The target is CadC, the cadmium resistance transcriptional regulatory protein of Lactococcus lactis subsp. lactis, and this is its sequence: MNNEICEITCIHEDKVNRAKSKLANFDTPSVSGFFKILSDENRLKIVHALVHEDELCVCDIANIIDASVATTSHHLNSLKKLGVVDSHKDGKLVYYFIKNIKILNLMELGVNFKEEVLA

We start from this antibody Fv, numbered sequentially along each chain: VH: QVQLQQSGPRLVRPSQTLSLTCAISGDSLSSSNRYGSWIRQSPSRGLEWLGRTYSGFYTLNKYAVSVESRITVNPDTSRNQFTLQLNSVTPEDTALYYCARDTITSSYTLIMAYWGQGTLVTVSS VL: QSALTQPASVSGSPGQSITISCTGTSSKVGYADYYHWYQQHPDKAPKVLLYENSKRPSGVSSRFSGSKSGNTASLTISGLQAEDQADYHCQSNLGIMRAVFGGGTKLTVL

Structure prediction before any mutation:
């Protein structure tokens, strides 16, 4: 016996229609994609490292997170598409750096939220 | 309204440490924009950004290359203040020192939005 | 050599328009793509005049405008007034948390 589901089907049409109307103006795909990109442990390690260093080349980032260059490049491309990092070439090396400083505020919110919810 | 009040000695002897304090009122150093900067100004060098502190769930400091071996910026969130320490000063460190509260712009860069009144520090024997 | 280059001085007569330039001189300057401008009157702290190349904070006259082309930012003051006589400083970033100022420009109103 499961008390977590309704025992009958009842549609409260006015509530449903209001909720659907408000959803029409909320860009769910973009917001969902943003959180999905940031939910990866390796991408968070990359962001943390780049906050503490001005810039890092791809090989150094791979060594910091203990991953292959190919995996690391995939993570960096994801972060770049989100606008969190950017890159420039200097000689034969490609360097990545934080583009959006607000990432520090997001990391802090994540830490504080965990402490408040899990306590 | 955000206001910054500076304090510290106005005369420092060569080879000593210059120490200045910036007290914040009307806002909190522990708020969502947790950045503070120190800047100095002299006739020969104009405005020179010295360093910045982020005082969040950890402390992150960055300093100008020209002074990074001698400078420390420390947040003190319990007193709503941040400090500058510049070691081994010489007469070339004589300048008007400012603190500033940084804010994040809509394009996610930092600007020095609020400035202290300035403290003229002379380094001489 | 400074990472941001400004003319040391400019002058103009009341009612004229003047432009102050600020040019990044290294590959690291301006990769955040934004320059900021500060106005400083004698014996006062600088204040933000323009940010993100061209945006004005509340209370700043529309006579102040800005633009960026390549690695050069420009501050234009139209309808020059006596109270515009001040020092003007450009600032950009050098990395995520480091800042850099230009040498400053003294504007004289003739």

Every structure and binding effect we discuss is a computed prediction, not a measurement.

Our first candidate has phenylalanine in place of VH Tyr54, in CDR-H2, and predicted affinity improves. The starting antibody cannot be placed reliably on CadC, so we have no earlier contacts to compare. Now the ring rests against the target's Leu104, which suggests that a purely nonpolar aromatic suits this spot. This becomes the current lead.

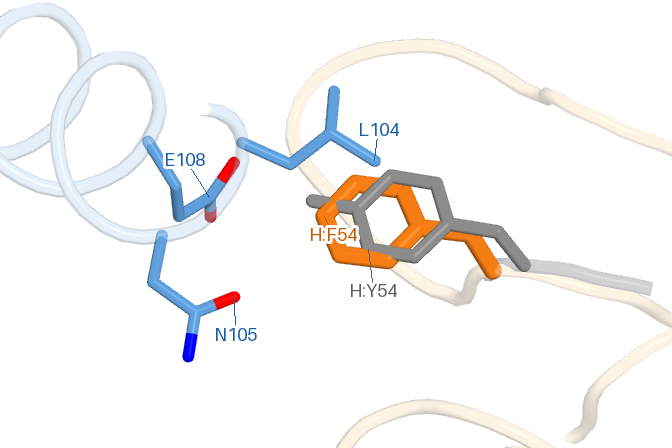
Phenylalanine (orange) in place of VH Tyr54 (gray), with the target's Leu104, Asn105 and Glu108 in blue. Each close-up shows one of several predicted models, with close polar atoms joined by dashes; a bond that most other predictions lack is treated as absent in the text.

With serine in place of VH Ile104, in CDR-H3, the modelled interaction is about as strong as before. Isoleucine lies against the target's Ile101 and Lys102, whereas serine only grazes Ile101. The antibody also shifts, losing some packing on the target's Leu104 and gaining a backbone hydrogen bond between VH Thr105 and Ile101 of CadC. These changes may offset each other, and we keep isoleucine.

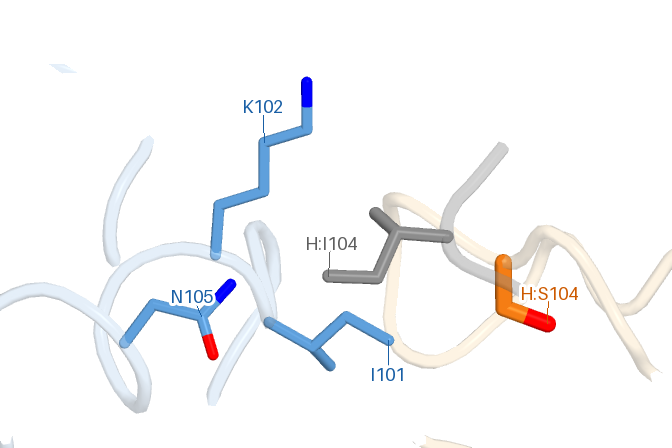
Serine in place of VH Ile104, beside the target's Ile101, Lys102 and Asn105.

Next is a candidate carrying arginine in place of VH Phe57 and serine in place of VH Tyr108, which is predicted to outperform the current lead. In CDR-H2, arginine retains phenylalanine's contacts with the target's Glu108 and Val111 and adds a salt bridge to Glu115. In CDR-H3, tyrosine's packing on the target's Lys102 and its backbone bond with Ile101 disappear, while serine hydrogen bonds to Asn100. A positive charge plausibly suits this acidic stretch of helix, but we cannot divide the credit. Both substitutions go forward.

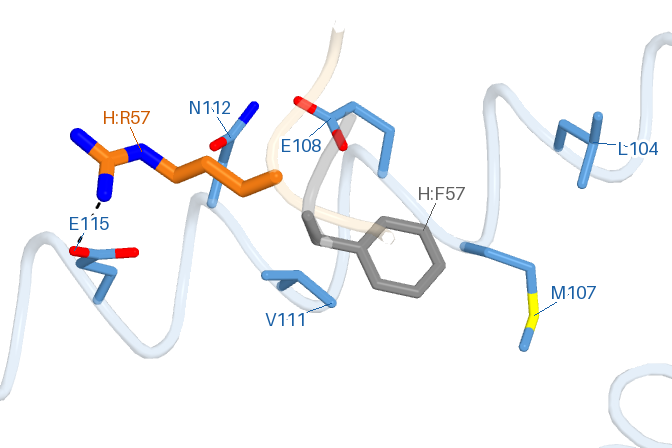
Arginine in place of VH Phe57, with target residues including Glu108, Val111, Asn112 and Glu115.

Putting asparagine in place of VH Ser108 lowers predicted affinity. Serine's hydrogen bond to the target's Asn100 gives way to bonds with the backbone of Lys99 and Ile101. Elsewhere, VH Phe54 leaves the target's Leu104, and VH Tyr58 loses its bond to the target's His48. The larger side chain may win local contacts at the expense of the wider fit, so serine stays.

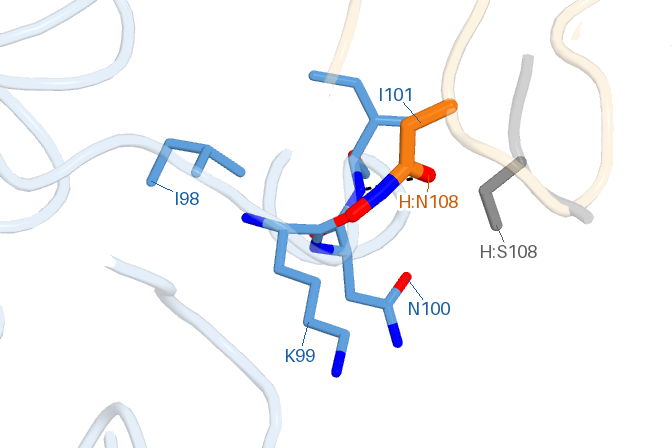
Asparagine in place of VH Ser108, near target residues Ile98 to Ile101, with the old binder overlaid on the new pose.

In the variant with phenylalanine in place of VL Ile96, in CDR-L3, the computed interaction is strengthened. On CadC, isoleucine reaches only Ile98. The ring spans Val51, Ile98, Ile101 and Leu104, and the residue's backbone hydrogen bonds to Asp54. The larger nonpolar surface probably fills this hydrophobic patch more completely. A salt bridge also appears between VH Arg34 and the target's Glu108, although one between VL Lys28 and the target's Glu55 is lost. We take this as the current lead.

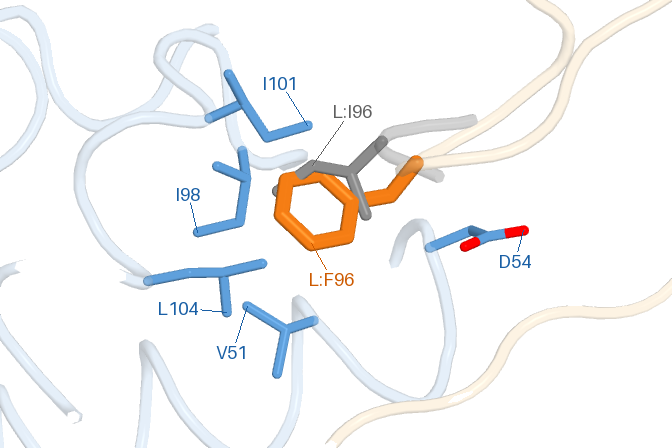
Phenylalanine in place of VL Ile96, among the target's Val51, Asp54, Ile98, Ile101 and Leu104.

Now consider a candidate with lysine in place of VH Gly56 and histidine in place of VH Ser108, which falls short of the current lead in predicted binding. In CDR-H2, lysine leans on the target's Glu108, which glycine hardly reaches. Histidine contacts the target's Asn100 and Lys102 but lacks serine's hydrogen bond. The VH Arg34 salt bridge also goes. Either substitution could be responsible, and neither is kept.

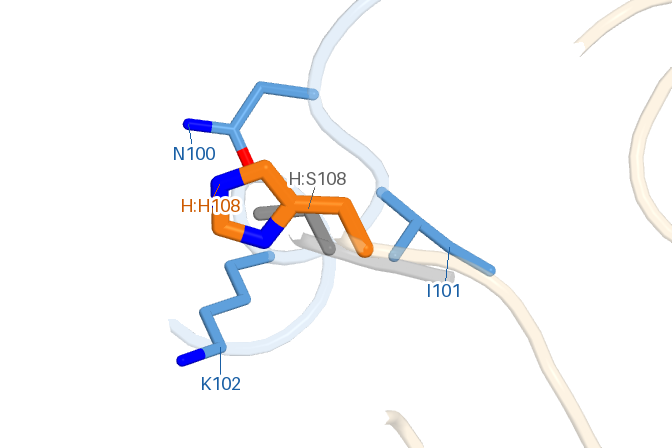
Histidine in place of VH Ser108, beside the target's Asn100, Ile101 and Lys102.

Reintroduced into the binder, tyrosine in place of VH Phe54 gives a much lower predicted affinity. Both rings touch the target's Leu104, but tyrosine hydrogen bonds to Glu108 where phenylalanine simply rests against it. Meanwhile, VH Arg34 loses its salt bridge to that glutamate, and VH Tyr58 its bond to the target's His48. The added hydroxyl seems to disturb more than it contributes. As in our first comparison, phenylalanine is preferred.

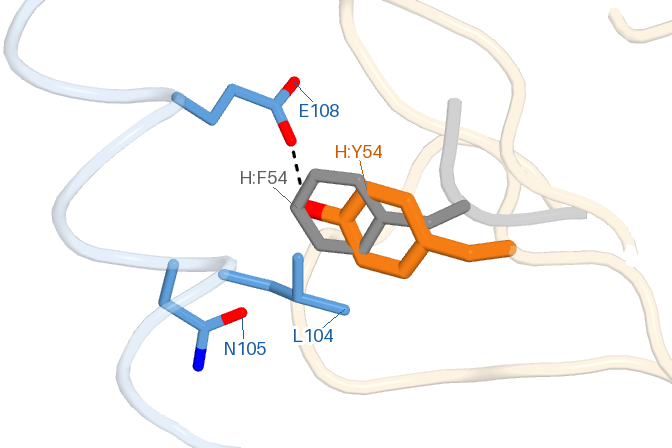
Tyrosine in place of VH Phe54, facing the target's Leu104, Asn105 and Glu108.

With alanine in place of VL Tyr31, in CDR-L1, predicted binding is roughly preserved. Tyrosine covers the target's Phe97 and Ile98 and hydrogen bonds to the backbone of Asp54 and Ile98, while alanine makes no lasting contact. Apparently a residue can look well connected and still add little overall. The current lead stands.

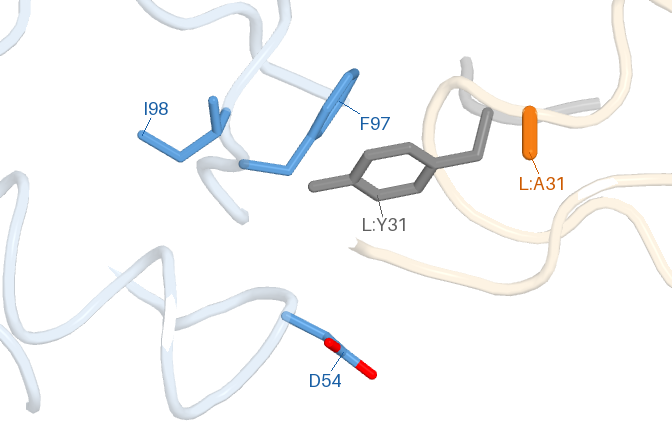
Alanine in place of VL Tyr31, with the target's Asp54, Phe97 and Ile98.

In the same loop, a candidate carrying aspartate in place of VL Lys28 is expected to bind less well than the current lead. Lysine lies against the target's His88, and aspartate holds no steady contact. Its shorter reach may matter, as may a negative charge in the vicinity of the target's Glu55. We retain lysine.

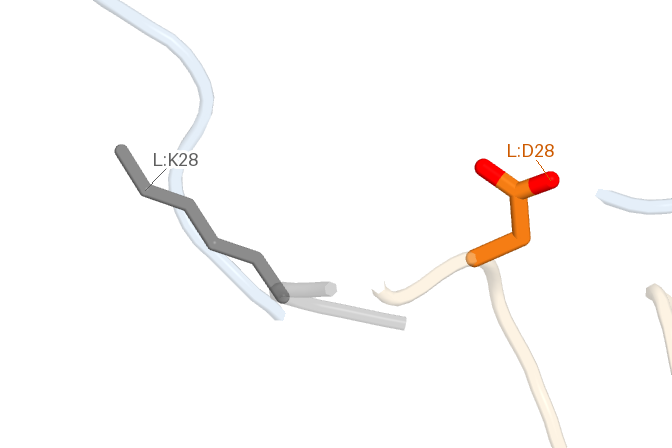
Aspartate in place of VL Lys28, with the old binder overlaid on the new pose.

Introducing proline in place of VL Tyr31 leaves predicted affinity about the same. Like alanine, proline gives up tyrosine's packing and hydrogen bonds around the target's Ile98 without forming stable contacts of its own. That supports reading this position as tolerant, even of a residue that restricts the backbone. With no clear gain, tyrosine remains.

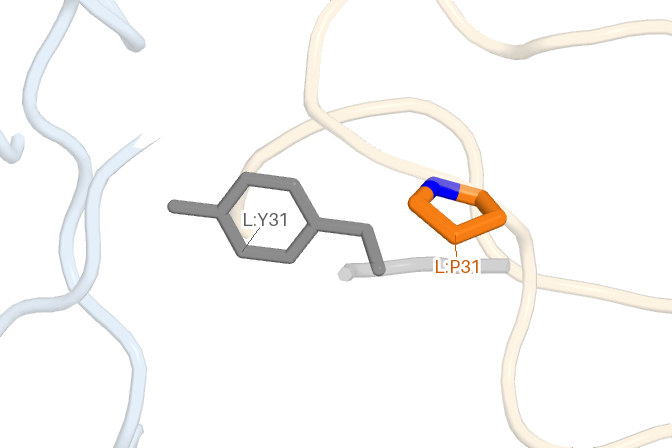
Proline in place of VL Tyr31, with the old binder superimposed on the new pose.

In the variant with alanine in place of VH Tyr58, in CDR-H2, the modelled interaction is greatly weakened. Tyrosine sits against the target's His48, Leu104, Met107 and Val111, hydrogen bonding to His48 and, through its backbone, to Glu108. Alanine sustains none of this, and VH Arg34 and VH Arg57 also lose their polar links to that glutamate. The ring probably anchors the loop across the target's helices, and we keep it.

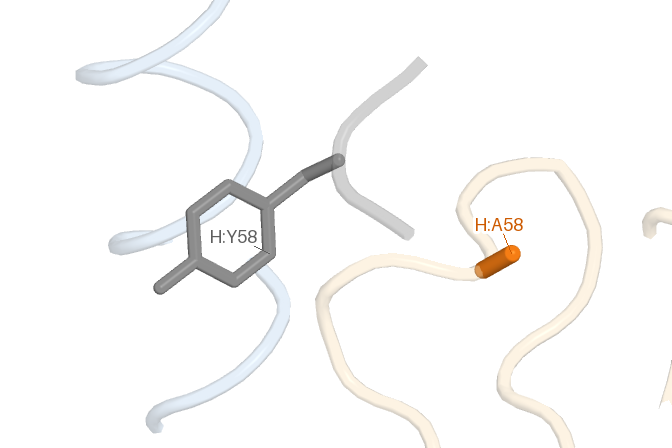
Alanine in place of VH Tyr58, with the old binder overlaid on the new pose.

Then comes a candidate with methionine in place of VH Ser108 and isoleucine in place of VL Lys28, which falls far below the current lead in predicted binding. Nonpolar side chains replace the polar ones that meet the target's Asn100 and His88. No reliable binding arrangement emerges, so contacts cannot tell us why, or which substitution matters more. Both are dropped.

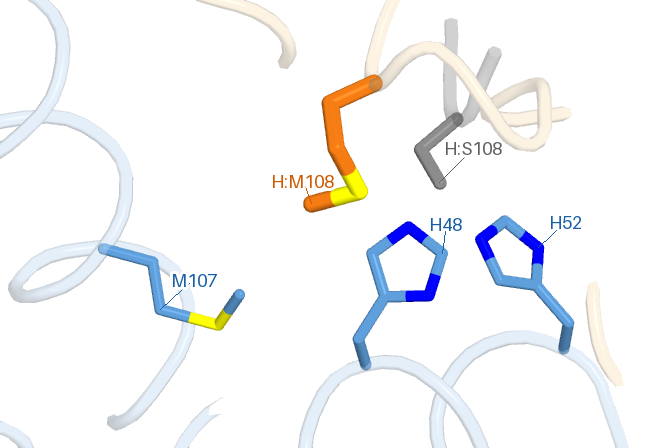
Methionine in place of VH Ser108, with the target's His48, His52 and Met107 and the old binder overlaid on the new pose.

Tyrosine in place of VL Arg98, in CDR-L3, gives a predicted affinity that is essentially conserved. Arginine forms a salt bridge with the target's Asp54, and tyrosine engages the same aspartate through a hydrogen bond and packing. A neutral donor may therefore serve about as well as a charge here. The current lead keeps its arginine.

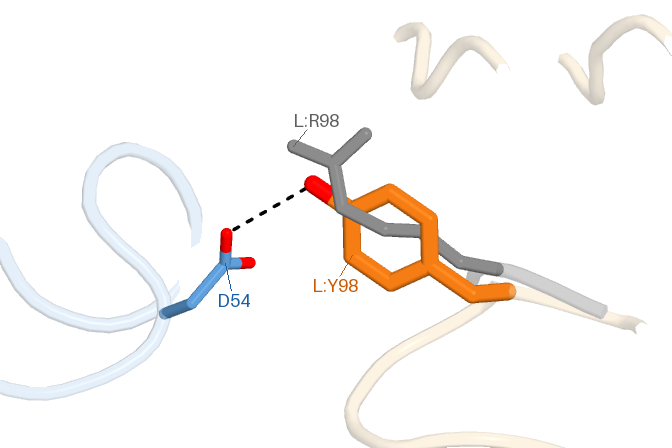
Tyrosine in place of VL Arg98, next to the target's Asp54.

With histidine in place of VL Lys28, the computed interaction is weakened. The contact with the target's His88 disappears, and VL Tyr31 and VH Lys62 each lose a hydrogen bond to the target's backbone. Histidine is mostly neutral, so repulsion alone would not explain the results at this position. Lysine's length or its positive charge is the likelier common factor, and lysine stays.

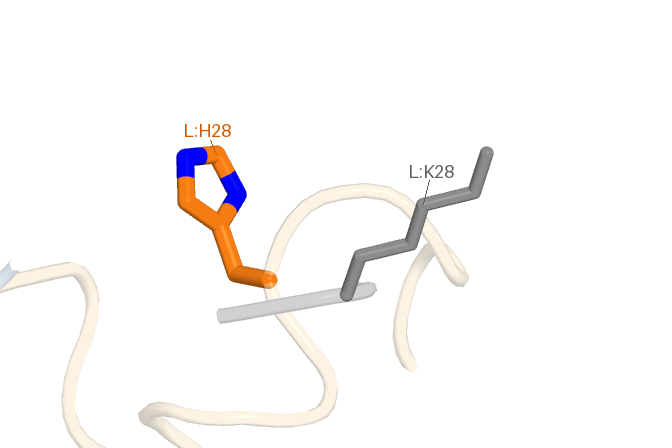
Histidine in place of VL Lys28, with the old binder superimposed on the new pose.

Turning to CDR-H1, a candidate carrying alanine in place of VH Tyr35 is predicted to bind far more weakly than the current lead. Tyrosine presses on the target's Ile101 and Leu104, while alanine has no persistent contact. VH Phe54 also comes off that leucine, and the VH Arg34 salt bridge breaks. The ring likely both covers the hydrophobic patch and supports its neighbours, so it remains.

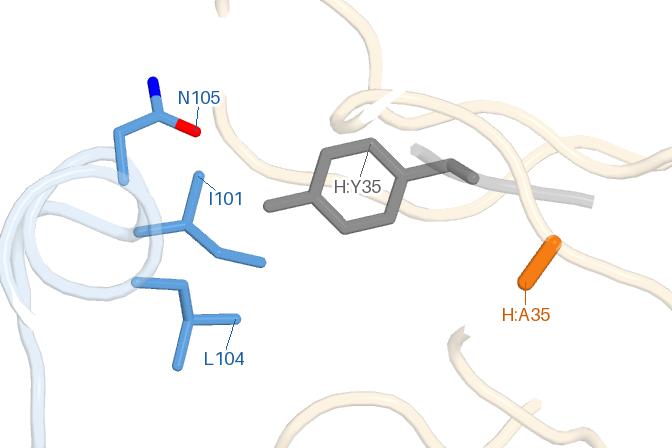
Alanine in place of VH Tyr35, with the target's Ile101, Leu104 and Asn105.

Introduced together, tyrosine in place of VH Phe54 and phenylalanine in place of VH Tyr58 sharply reduce predicted affinity. In effect, a hydroxyl moves from one ring to the other. The new tyrosine again bonds to the target's Glu108, while the new phenylalanine keeps the target's Leu104 and Met107 but loses His48 and Val111. Since the substitution at VH position 54 is very costly alone, we cannot tell what the hydroxyl of VH Tyr58 is worth. Neither goes forward.

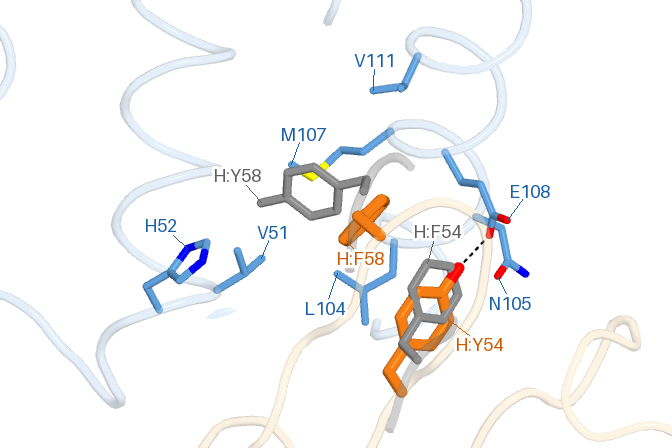
Tyrosine in place of VH Phe54 and phenylalanine in place of VH Tyr58, with target residues including Leu104, Met107, Glu108 and Val111.

In the variant with tyrosine in place of VL Met97, in CDR-L3, the predicted interaction is much weaker. Methionine fits against the target's Ile101 and Leu104, whereas tyrosine keeps Ile101 and trades Leu104 for Val51 and Ile98. VH Tyr35 loses its hold on the target's Ile101, and the VH Arg34 salt bridge is lost again. A rigid, bulky ring may crowd a space that flexible methionine can adapt to. Methionine stays.

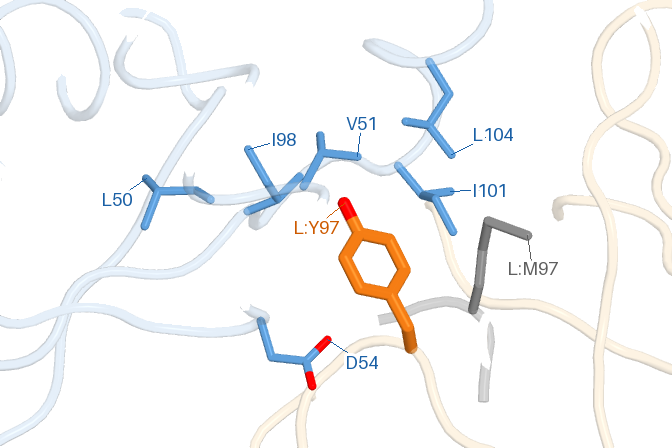
Tyrosine in place of VL Met97, among target residues including Val51, Ile98, Ile101 and Leu104.

The best design, then, has phenylalanine in place of VH Tyr54, arginine in place of VH Phe57, serine in place of VH Tyr108 and phenylalanine in place of VL Ile96. It is predicted to bind far better than the starting antibody, with moderate confidence in the modelled interface.

Here is its sequence: VH: QVQLQQSGPRLVRPSQTLSLTCAISGDSLSSSNRYGSWIRQSPSRGLEWLGRTFSGRYTLNKYAVSVESRITVNPDTSRNQFTLQLNSVTPEDTALYYCARDTITSSSTLIMAYWGQGTLVTVSS VL: QSALTQPASVSGSPGQSITISCTGTSSKVGYADYYHWYQQHPDKAPKVLLYENSKRPSGVSSRFSGSKSGNTASLTISGLQAEDQADYHCQSNLGFMRAVFGGGTKLTVL

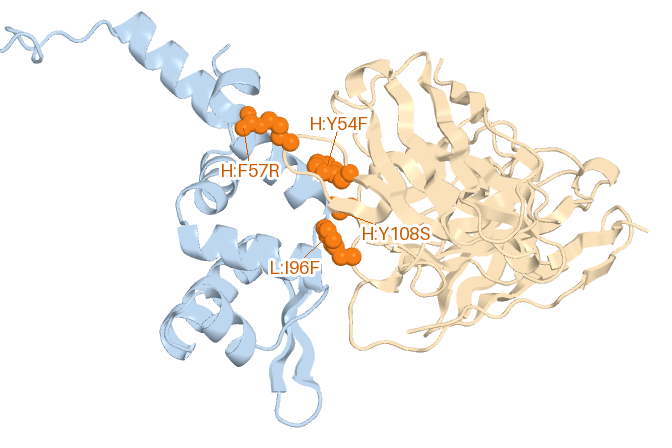
The whole final complex, with CadC in pale blue, the antibody in pale orange and the side chains that differ from the start as orange spheres.

So what does CadC want from a binder? The predictions favor close nonpolar cover over its Val51, Ile98, Ile101, Leu104 and Met107. That cover comes from the rings of VH Tyr35, VH Phe54, VH Tyr58 and VL Phe96, together with the flexible VL Met97.

Around that core, they favor polar partners: a small hydrogen-bonding serine at VH 108 for the target's Asn100, and a long, positive lysine at VL 28 beside its His88. The best model also pairs VH Arg34 and VH Arg57 with the target's Glu108 and Glu115, although neither arginine is tested alone. There appears to be more freedom at VL 31, VL 98 and, judging from an early lead, VH 104.

The predictions argue against cutting VH Tyr35 or VH Tyr58 down to alanine, adding a hydroxyl to VH Phe54, putting tyrosine in place of VL Met97, enlarging VH Ser108 or giving up VL Lys28. A new contact seems worth having only when the packing and polar pairs around it largely survive.